Side-chain edits in a nanobody against the putative N-acetyltransferase YuaI

The surface covered by this nanobody on YuaI, a putative N-acetyltransferase from Pseudomonadota, spanned helices, strands and loops. The helices offered a mixture of basic and nonpolar side chains, the strands were rich in glutamates and aromatic rings, and one loop alternated positive and negative charges.

Target sequence: MALLAVSYFSLVSYKTLAIMQIAHAAPEDARAVAEIHVDAWRSAYSRILPADYLASLSIGKREEMWKNIIEAGQTELLLAKDGGTVLGWVSFGACRDKDAPPSQAELWAIYVAPNNWFKGVGRQLWLRARELLSQQGYSTCSLWVFAENEPAIRFYKANGFEADTLPPEEFELGGRQLQELRYVCRIDTQSSELLDL

Starting nanobody sequence: EVQLVESGGGVVQPGGSLRLSCAASGFTLSKSLMYWYRQAAGIERELIASIRSAGSTYYVDSVKGRFTISRDNSENTMYLQMNSLRAEDTGLYYCTAPNPEFGPPTRIEAGYWGQGTLVTVSS

This is the structural model for those sequences.
Amino acid sequence: MALLAVSYFSLVSYKTLAIMQIAHAAPEDARAVAEIHVDAWRSAYSRILPADYLASLSIGKREEMWKNIIEAGQTELLLAKDGGTVLGWVSFGACRDKDAPPSQAELWAIYVAPNNWFKGVGRQLWLRARELLSQQGYSTCSLWVFAENEPAIRFYKANGFEADTLPPEEFELGGRQLQELRYVCRIDTQSSELLDL
Amino acid sequence: EVQLVESGGGVVQPGGSLRLSCAASGFTLSKSLMYWYRQAAGIERELIASIRSAGSTYYVDSVKGRFTISRDNSENTMYLQMNSLRAEDTGLYYCTAPNPEFGPPTRIEAGYWGQGTLVTVSS
């Protein structure tokens, strides 16, 4: 699942680059990760999911989940920080879709705290994740995004993602029937891109 | 509240058959990507079969041709028909569904899980 929050502000990223640091998450960061997760969902999906469903989301359950994921090392999780404040995060790793080639990675989720939207945080997180995935030998990256999440889709398209030919996957969430679409981009830069550009 | 409940496990001799059921409540099973996982003692849980919302199926090589995943939309229930069972099929069998709040449809560690149903293949 990937999120919308980053779609409109790539053009203003210059100011945040000078002070933002990207770092791997530690288990003690799980609370901040969970808070951003819930806050971004409540802001981003207010017109997609029922208000009572969004109100019922549990920061505590997400904190426990993220702590366990970080401790187990099951995925990479990067934080964007300004000083001691976490602004957003991205989770990524090997693609788990069964039709994916071994050289395909997956962007599992990317969330930016709503009060930090439109400041280049999402783009910086993606660029760092892309760099690490390329260094790890991946040539493509996929993600799944809610079909109704137009701002996130615009952000992904601006960053080189294109819709896949795979049919939508359908889910029931909060009493709503939703669709997710798969997008894929090329990220293979190990042999040529850094030298040519 | 989403719940998945497995049933149909038991003790069977090699070469035998079992049919596992996964009854879902709190969501519409036929509209969701669904999985069967198994866990042998001392081993991590492994994916064995899946069915996409569009109906296409996937099986790992070790069960392909012997196991069949299906679903009954009117009963909101998924099935795993297991034939030609072998000793190495012994384990706890789970049905699962991804929870899109926590990641892509293929990641299940934070998804919905049943309690499991035990299958023992022994003579």

All structures and outcomes described here were predicted by a model, and none was measured experimentally. Residues are numbered sequentially along each chain, without an antibody numbering scheme. Each edit was made on, and compared with, the best design so far, called the template.

1. G103R, in the binder's third complementarity-determining region (CDR3), scored below the starting design. Neither version could be placed reliably on the target, so contacts could not explain the cost of exchanging a flexible glycine for a long, charged arginine. The starting design remained the template.

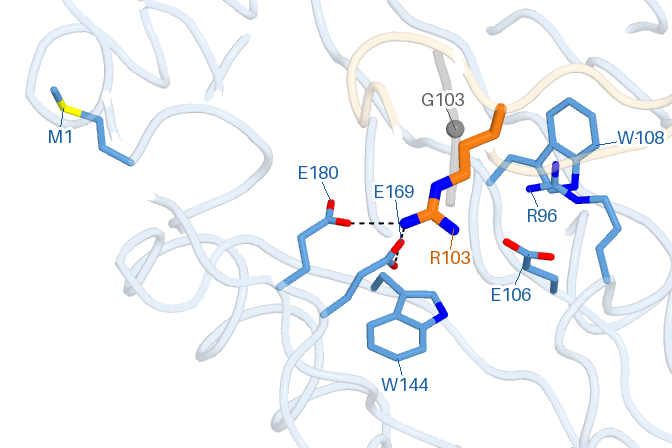
G103R near target residues R96, E106, W108 and W144, with the old residue in gray, the new side chain in orange and the target's residues in blue. Dashes in these pictures mark polar contacts in a single prediction; only those that persist from model to model count as bonds in the text.

2. F27N, in CDR1, improved the modelled interface. The binder now adopted a well-defined pose, in which N27 just grazed target E172. A small polar amide may have suited this acidic edge better than a phenyl ring, although so light a contact hardly explained the gain. F27N was carried forward.

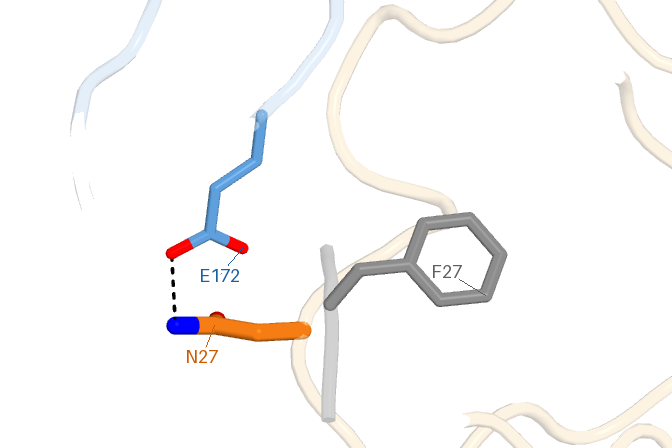
F27N beside target E172.

3. F102W, in CDR3, scored about level with the template. F102 had rested against target K61, R62 and M65, all in a helix, whereas the tryptophan rested against M65 alone. The site apparently accepted a larger ring without profiting from it, and F102 was kept.

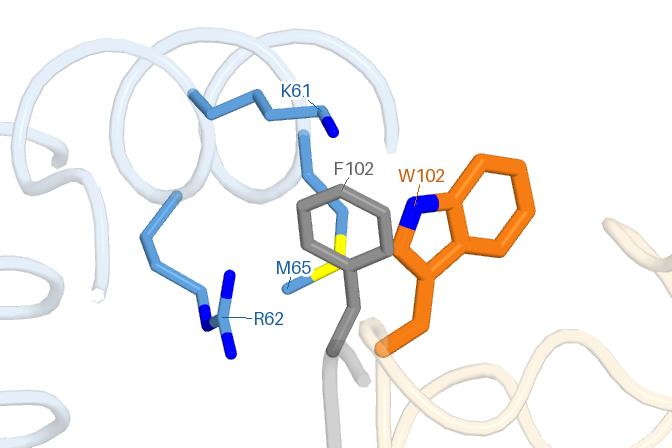
F102W with target K61, R62 and M65.

4. K31Q, in CDR1, was computed to be strongly unfavorable. K31 had made only glancing contact with target E170, yet the glutamine variant had no reliable pose. The lysine's charge may have attracted the acidic strand from a distance, but the direct contact was too slight to account for the loss.

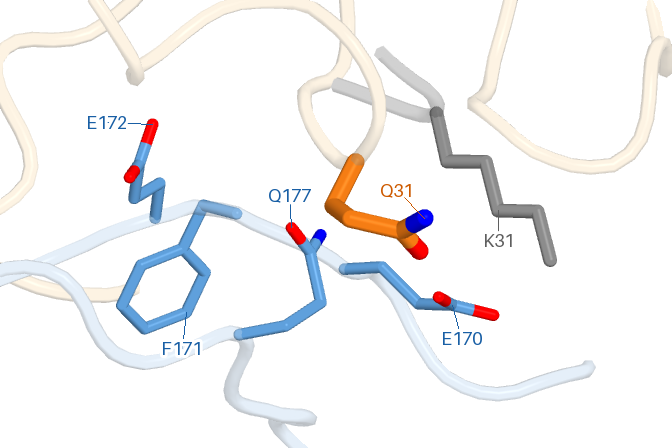
K31Q laid onto the template's pose, near target E170, F171 and E172.

5. With E101A, in CDR3, the modelled interaction became much weaker. The backbone of E101 had formed a hydrogen bond with target R62, and the variant could not be positioned with confidence. Alanine has the same backbone groups, so the loss more likely reflected the missing carboxylate near a basic helix, or a change in loop shape.

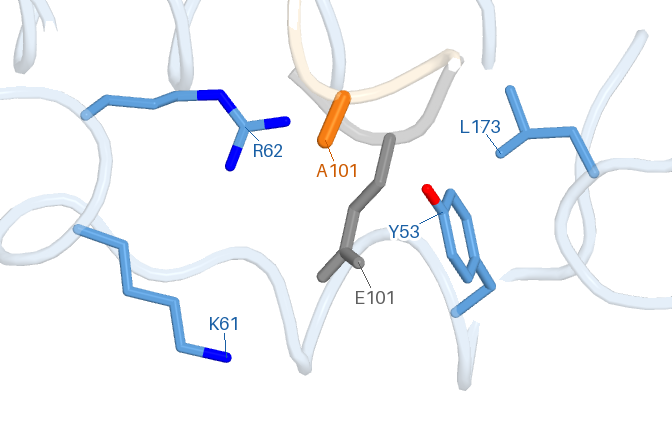
E101A overlaid on the template's pose, with target Y53, K61 and R62.

6. F102K was predicted to destabilize the complex severely. The CDR3 phenylalanine had lain against target K61, R62 and M65, and with lysine no dependable binding mode remained. A nonpolar side chain can cover methionine and the hydrocarbon stems of basic residues, whereas an added positive charge was probably repelled by their tips.

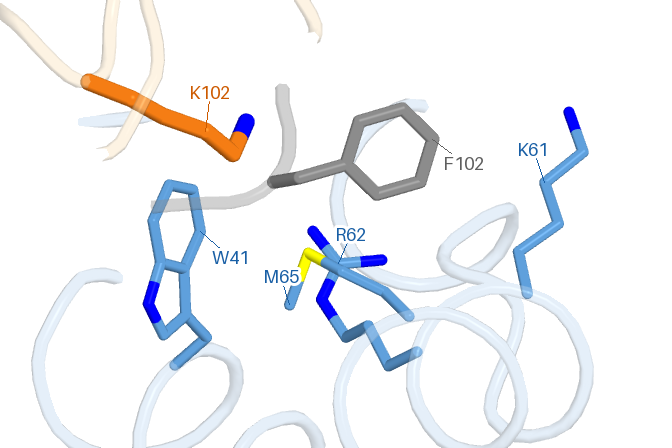
F102K placed in the template's pose, beside target K61, R62 and M65.

7. S32R, in CDR1, left the modelled interaction essentially unchanged. Serine and arginine alike only brushed target E170 and F171. The new positive charge formed no salt bridge despite the nearby glutamate, and the edit was not retained.

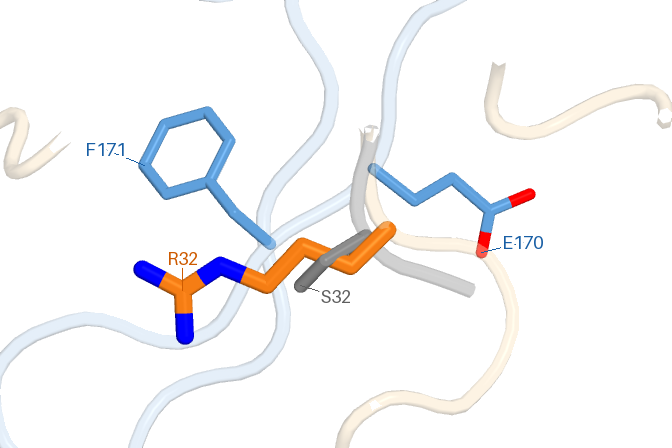
S32R next to target E170 and F171.

8. S53T, in CDR2, made the modelled interface deteriorate sharply. S53 had fitted closely against target E169 and E170, hydrogen-bonding to E169 through both backbone and side chain, and also to the backbone of E170. Threonine preserved the hydroxyl, but the pose became uncertain. Its extra methyl group probably crowded the strand or turned the hydroxyl away from its partners.

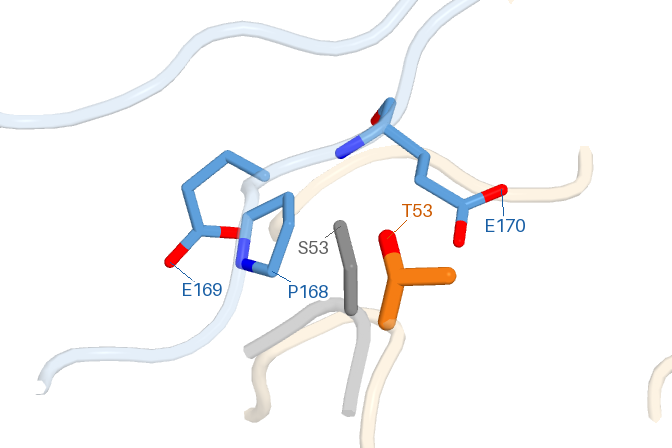
S53T superimposed on the template's pose, with target P168, E169 and E170.

9. S50R, in CDR2, scored far above the template. The serine had made no consistent contact with the target, whereas arginine reached target D99 and formed a salt bridge. Binder Y58 also gained packing against D99. The long cationic side chain seemed to span a gap to the target's charged loop, and S50R joined F27N in the template.

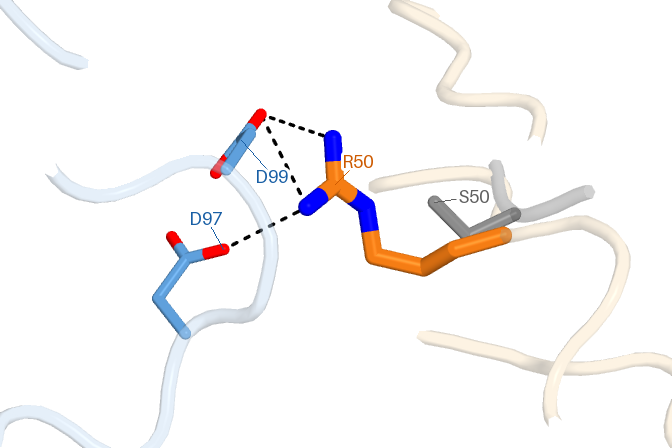
S50R with target D97 and D99.

10. R52E, also in CDR2, was computed to be highly unfavorable. R52 had formed salt bridges with target D97, D99 and E169 and leaned against L166 and E169, although it lay close to the like charge of target R182. The variant had no credible pose. Reversing the charge presumably turned attraction to this acidic cluster into repulsion.

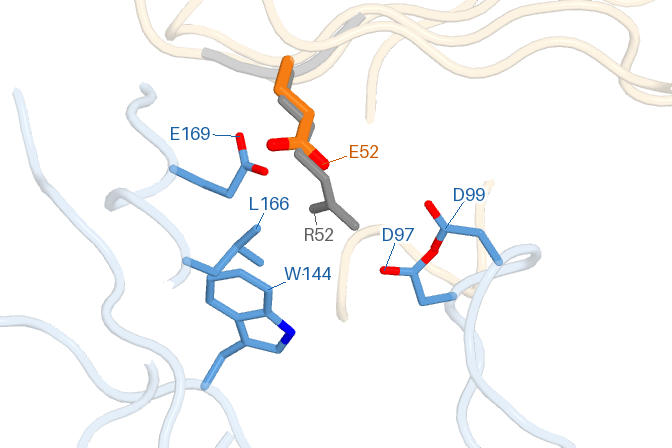
R52E laid onto the template's pose, among target D97, D99, L166 and E169.

11. With R107F, in CDR3, the modelled interaction became much stronger. R107 had donated a hydrogen bond to the backbone of target R96; the phenylalanine instead settled against target M65, I69 and R96. Elsewhere, binder E101 gained a hydrogen bond to target Y53 and packing against L57 and R62, while the backbone of binder F102 lost a hydrogen bond to target H37. Removing a positive charge beside R96 may have helped, and this trial could not separate that effect from the new contacts. R107F entered the template.

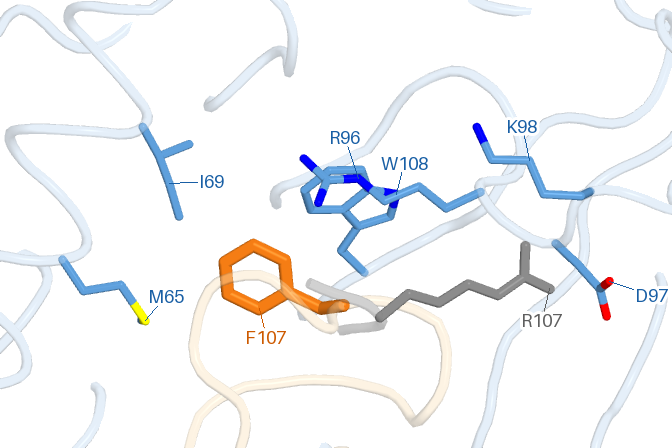
R107F with target M65, I69, R96 and W108.

12. P105E, in CDR3, scored far below the template. The proline had nestled against target W144 and E180, and the glutamate variant could not be placed reliably. The edit removed a ring that restrains the backbone and introduced an acid where E180 had been a neighbor. Either change could have caused the loss.

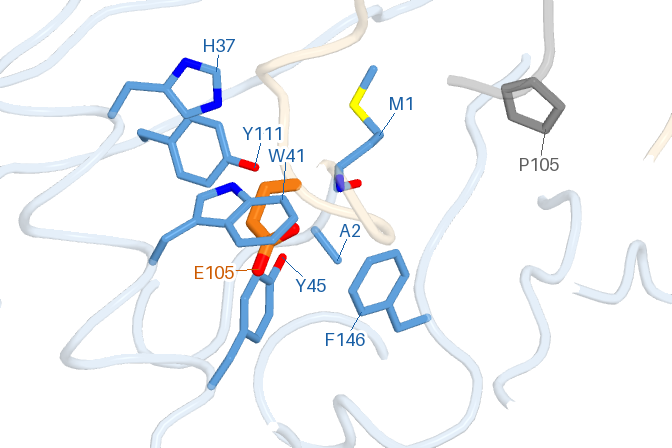
P105E overlaid on the template's pose, with target M1, H37, W41 and F146.

13. F107D was predicted to destabilize the complex greatly. The ring of binder F107 had covered target M65, I69 and R96, and aspartate left the binder without a settled pose. Although R96 offered an opposite charge, holding a short carboxylate beside the nonpolar M65 and I69 was probably too costly.

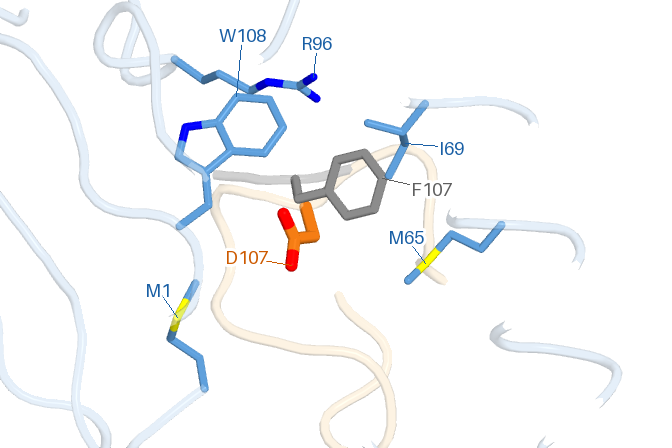
F107D placed in the template's pose, near target M65, I69 and R96.

14. After Y58E, in CDR2, the modelled interface deteriorated. The tyrosine had lain across target K98 and D99, whereas glutamate kept no lasting contact. The salt bridge between binder R50 and target D99 also disappeared. The ring may have supported that pairing, or the new acid may have competed with D99 for the arginine.

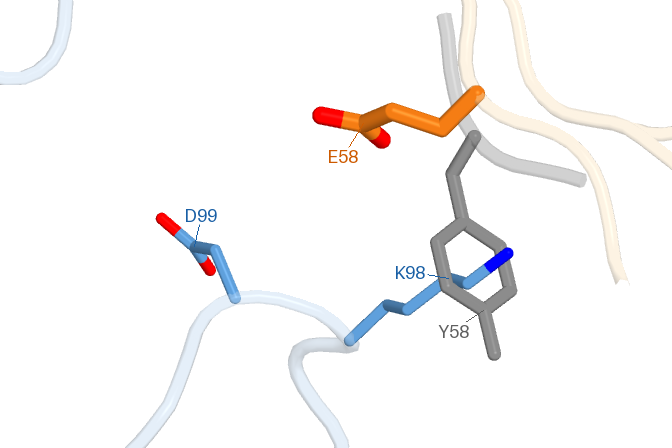
Y58E beside target K98 and D99.

15. F102L, in CDR3, was computed to be roughly neutral. Leucine maintained the packing against target R62 and M65 but lost that against K61. Taken with the tryptophan and lysine variants, this suggested that the position needed nonpolar bulk without requiring an aromatic ring. The template kept F102.

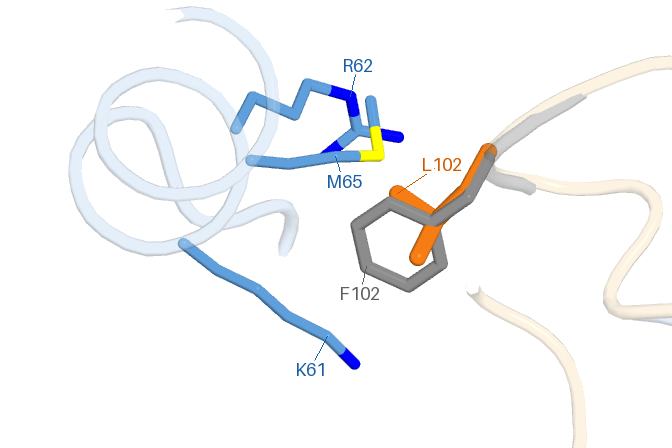
F102L with target K61, R62 and M65.

16. R52Y made the modelled interaction far weaker. Tyrosine could not replace the CDR2 arginine's salt bridges to target D97, D99 and E169, and no trustworthy pose emerged. Since a bulky neutral residue and an acidic one both fared badly here, the positive charge itself was probably important.

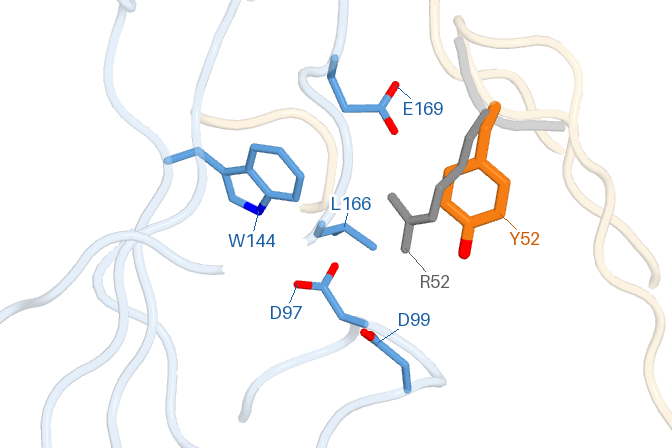
R52Y superimposed on the template's pose, among target D97, D99, L166 and E169.

17. T106N, in CDR3, scored about the same as the template. Threonine had packed against target R96, D97 and E106, with a hydrogen bond to E106. Asparagine kept that bond and added others to R96 and D97, but the salt bridges from binder R50 to target D97 and from binder R52 to target D99 were lost. The gains and losses appeared to cancel, and T106 stayed.

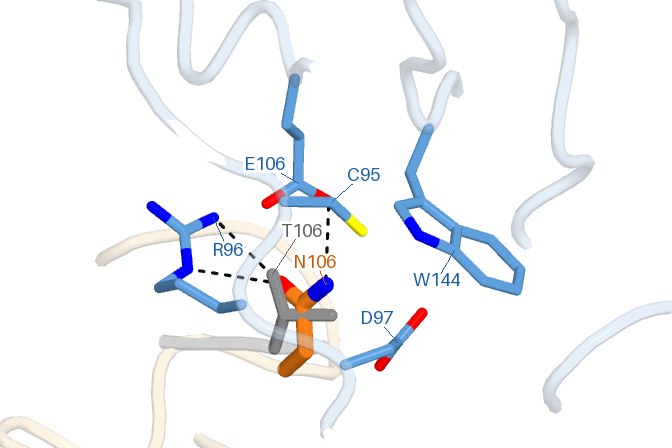
T106N with target R96, D97 and E106.

18. F107N was predicted to leave the stability of the complex about unchanged. Asparagine gave up the ring's packing against target M65 and I69 and only skimmed R96, so the contacts alone did not explain the tie. Both neutral residues outperformed arginine and aspartate here, suggesting that the gain from R107F owed more to removing a charge than to adding a ring. F107 was retained.

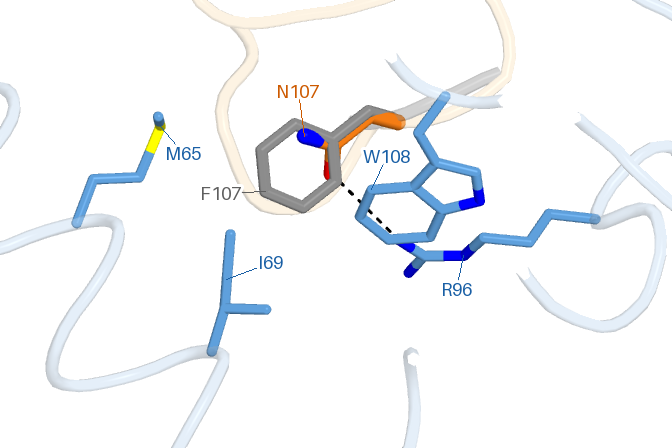
F107N near target M65, I69 and R96.

The best design overall was F27N + S50R + R107F, which scored far above the start and had a confidently predicted interface.

Final nanobody sequence: EVQLVESGGGVVQPGGSLRLSCAASGNTLSKSLMYWYRQAAGIERELIARIRSAGSTYYVDSVKGRFTISRDNSENTMYLQMNSLRAEDTGLYYCTAPNPEFGPPTFIEAGYWGQGTLVTVSS

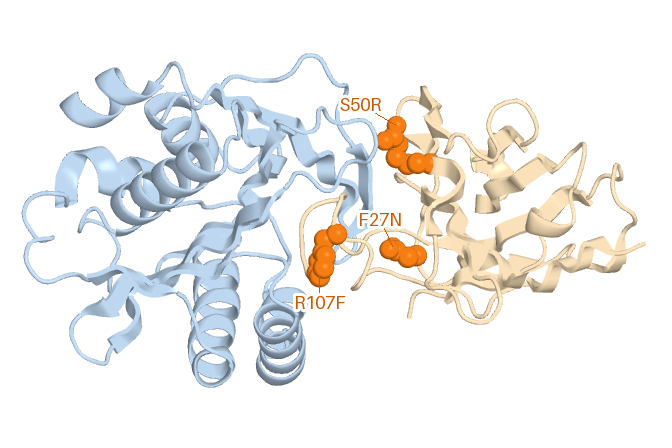
The whole final complex, with the target in pale blue, the binder in pale orange and the side chains of F27N + S50R + R107F as orange spheres.

Against this target, the predictions favored a positively charged CDR2 facing the acidic cluster. In the final model, binder R50 and R52 both paired with target D97 and D99, and R52 also reached E169. Beside them, the preferred binder residues were a small serine at 53, hydrogen-bonded to the target strand at E169 and E170, and a tyrosine at 58, lying over target K98 and D99. In CDR1, the predictions favored lysine at 31 near target E170 and asparagine at 27, which in the final model hydrogen-bonded to the backbone of target E172.

In CDR3, they favored glutamate at 101, which ended with a salt bridge to target R62 and a hydrogen bond to Y53, a nonpolar residue at 102 against target M65, and proline at 105 against target W144. Position 106 accepted either threonine or asparagine, and position 107 did best uncharged. Binder P100 and P104 also lay against largely nonpolar target residues, and binder E109 paired with target R96, although these positions were not varied.

The changes to avoid, according to the predictions, were removing the binder's charges at 31, 52 or 101, placing a charge at 102 or 107, replacing Y58 or P105 with an acid, and adding even a methyl group at 53.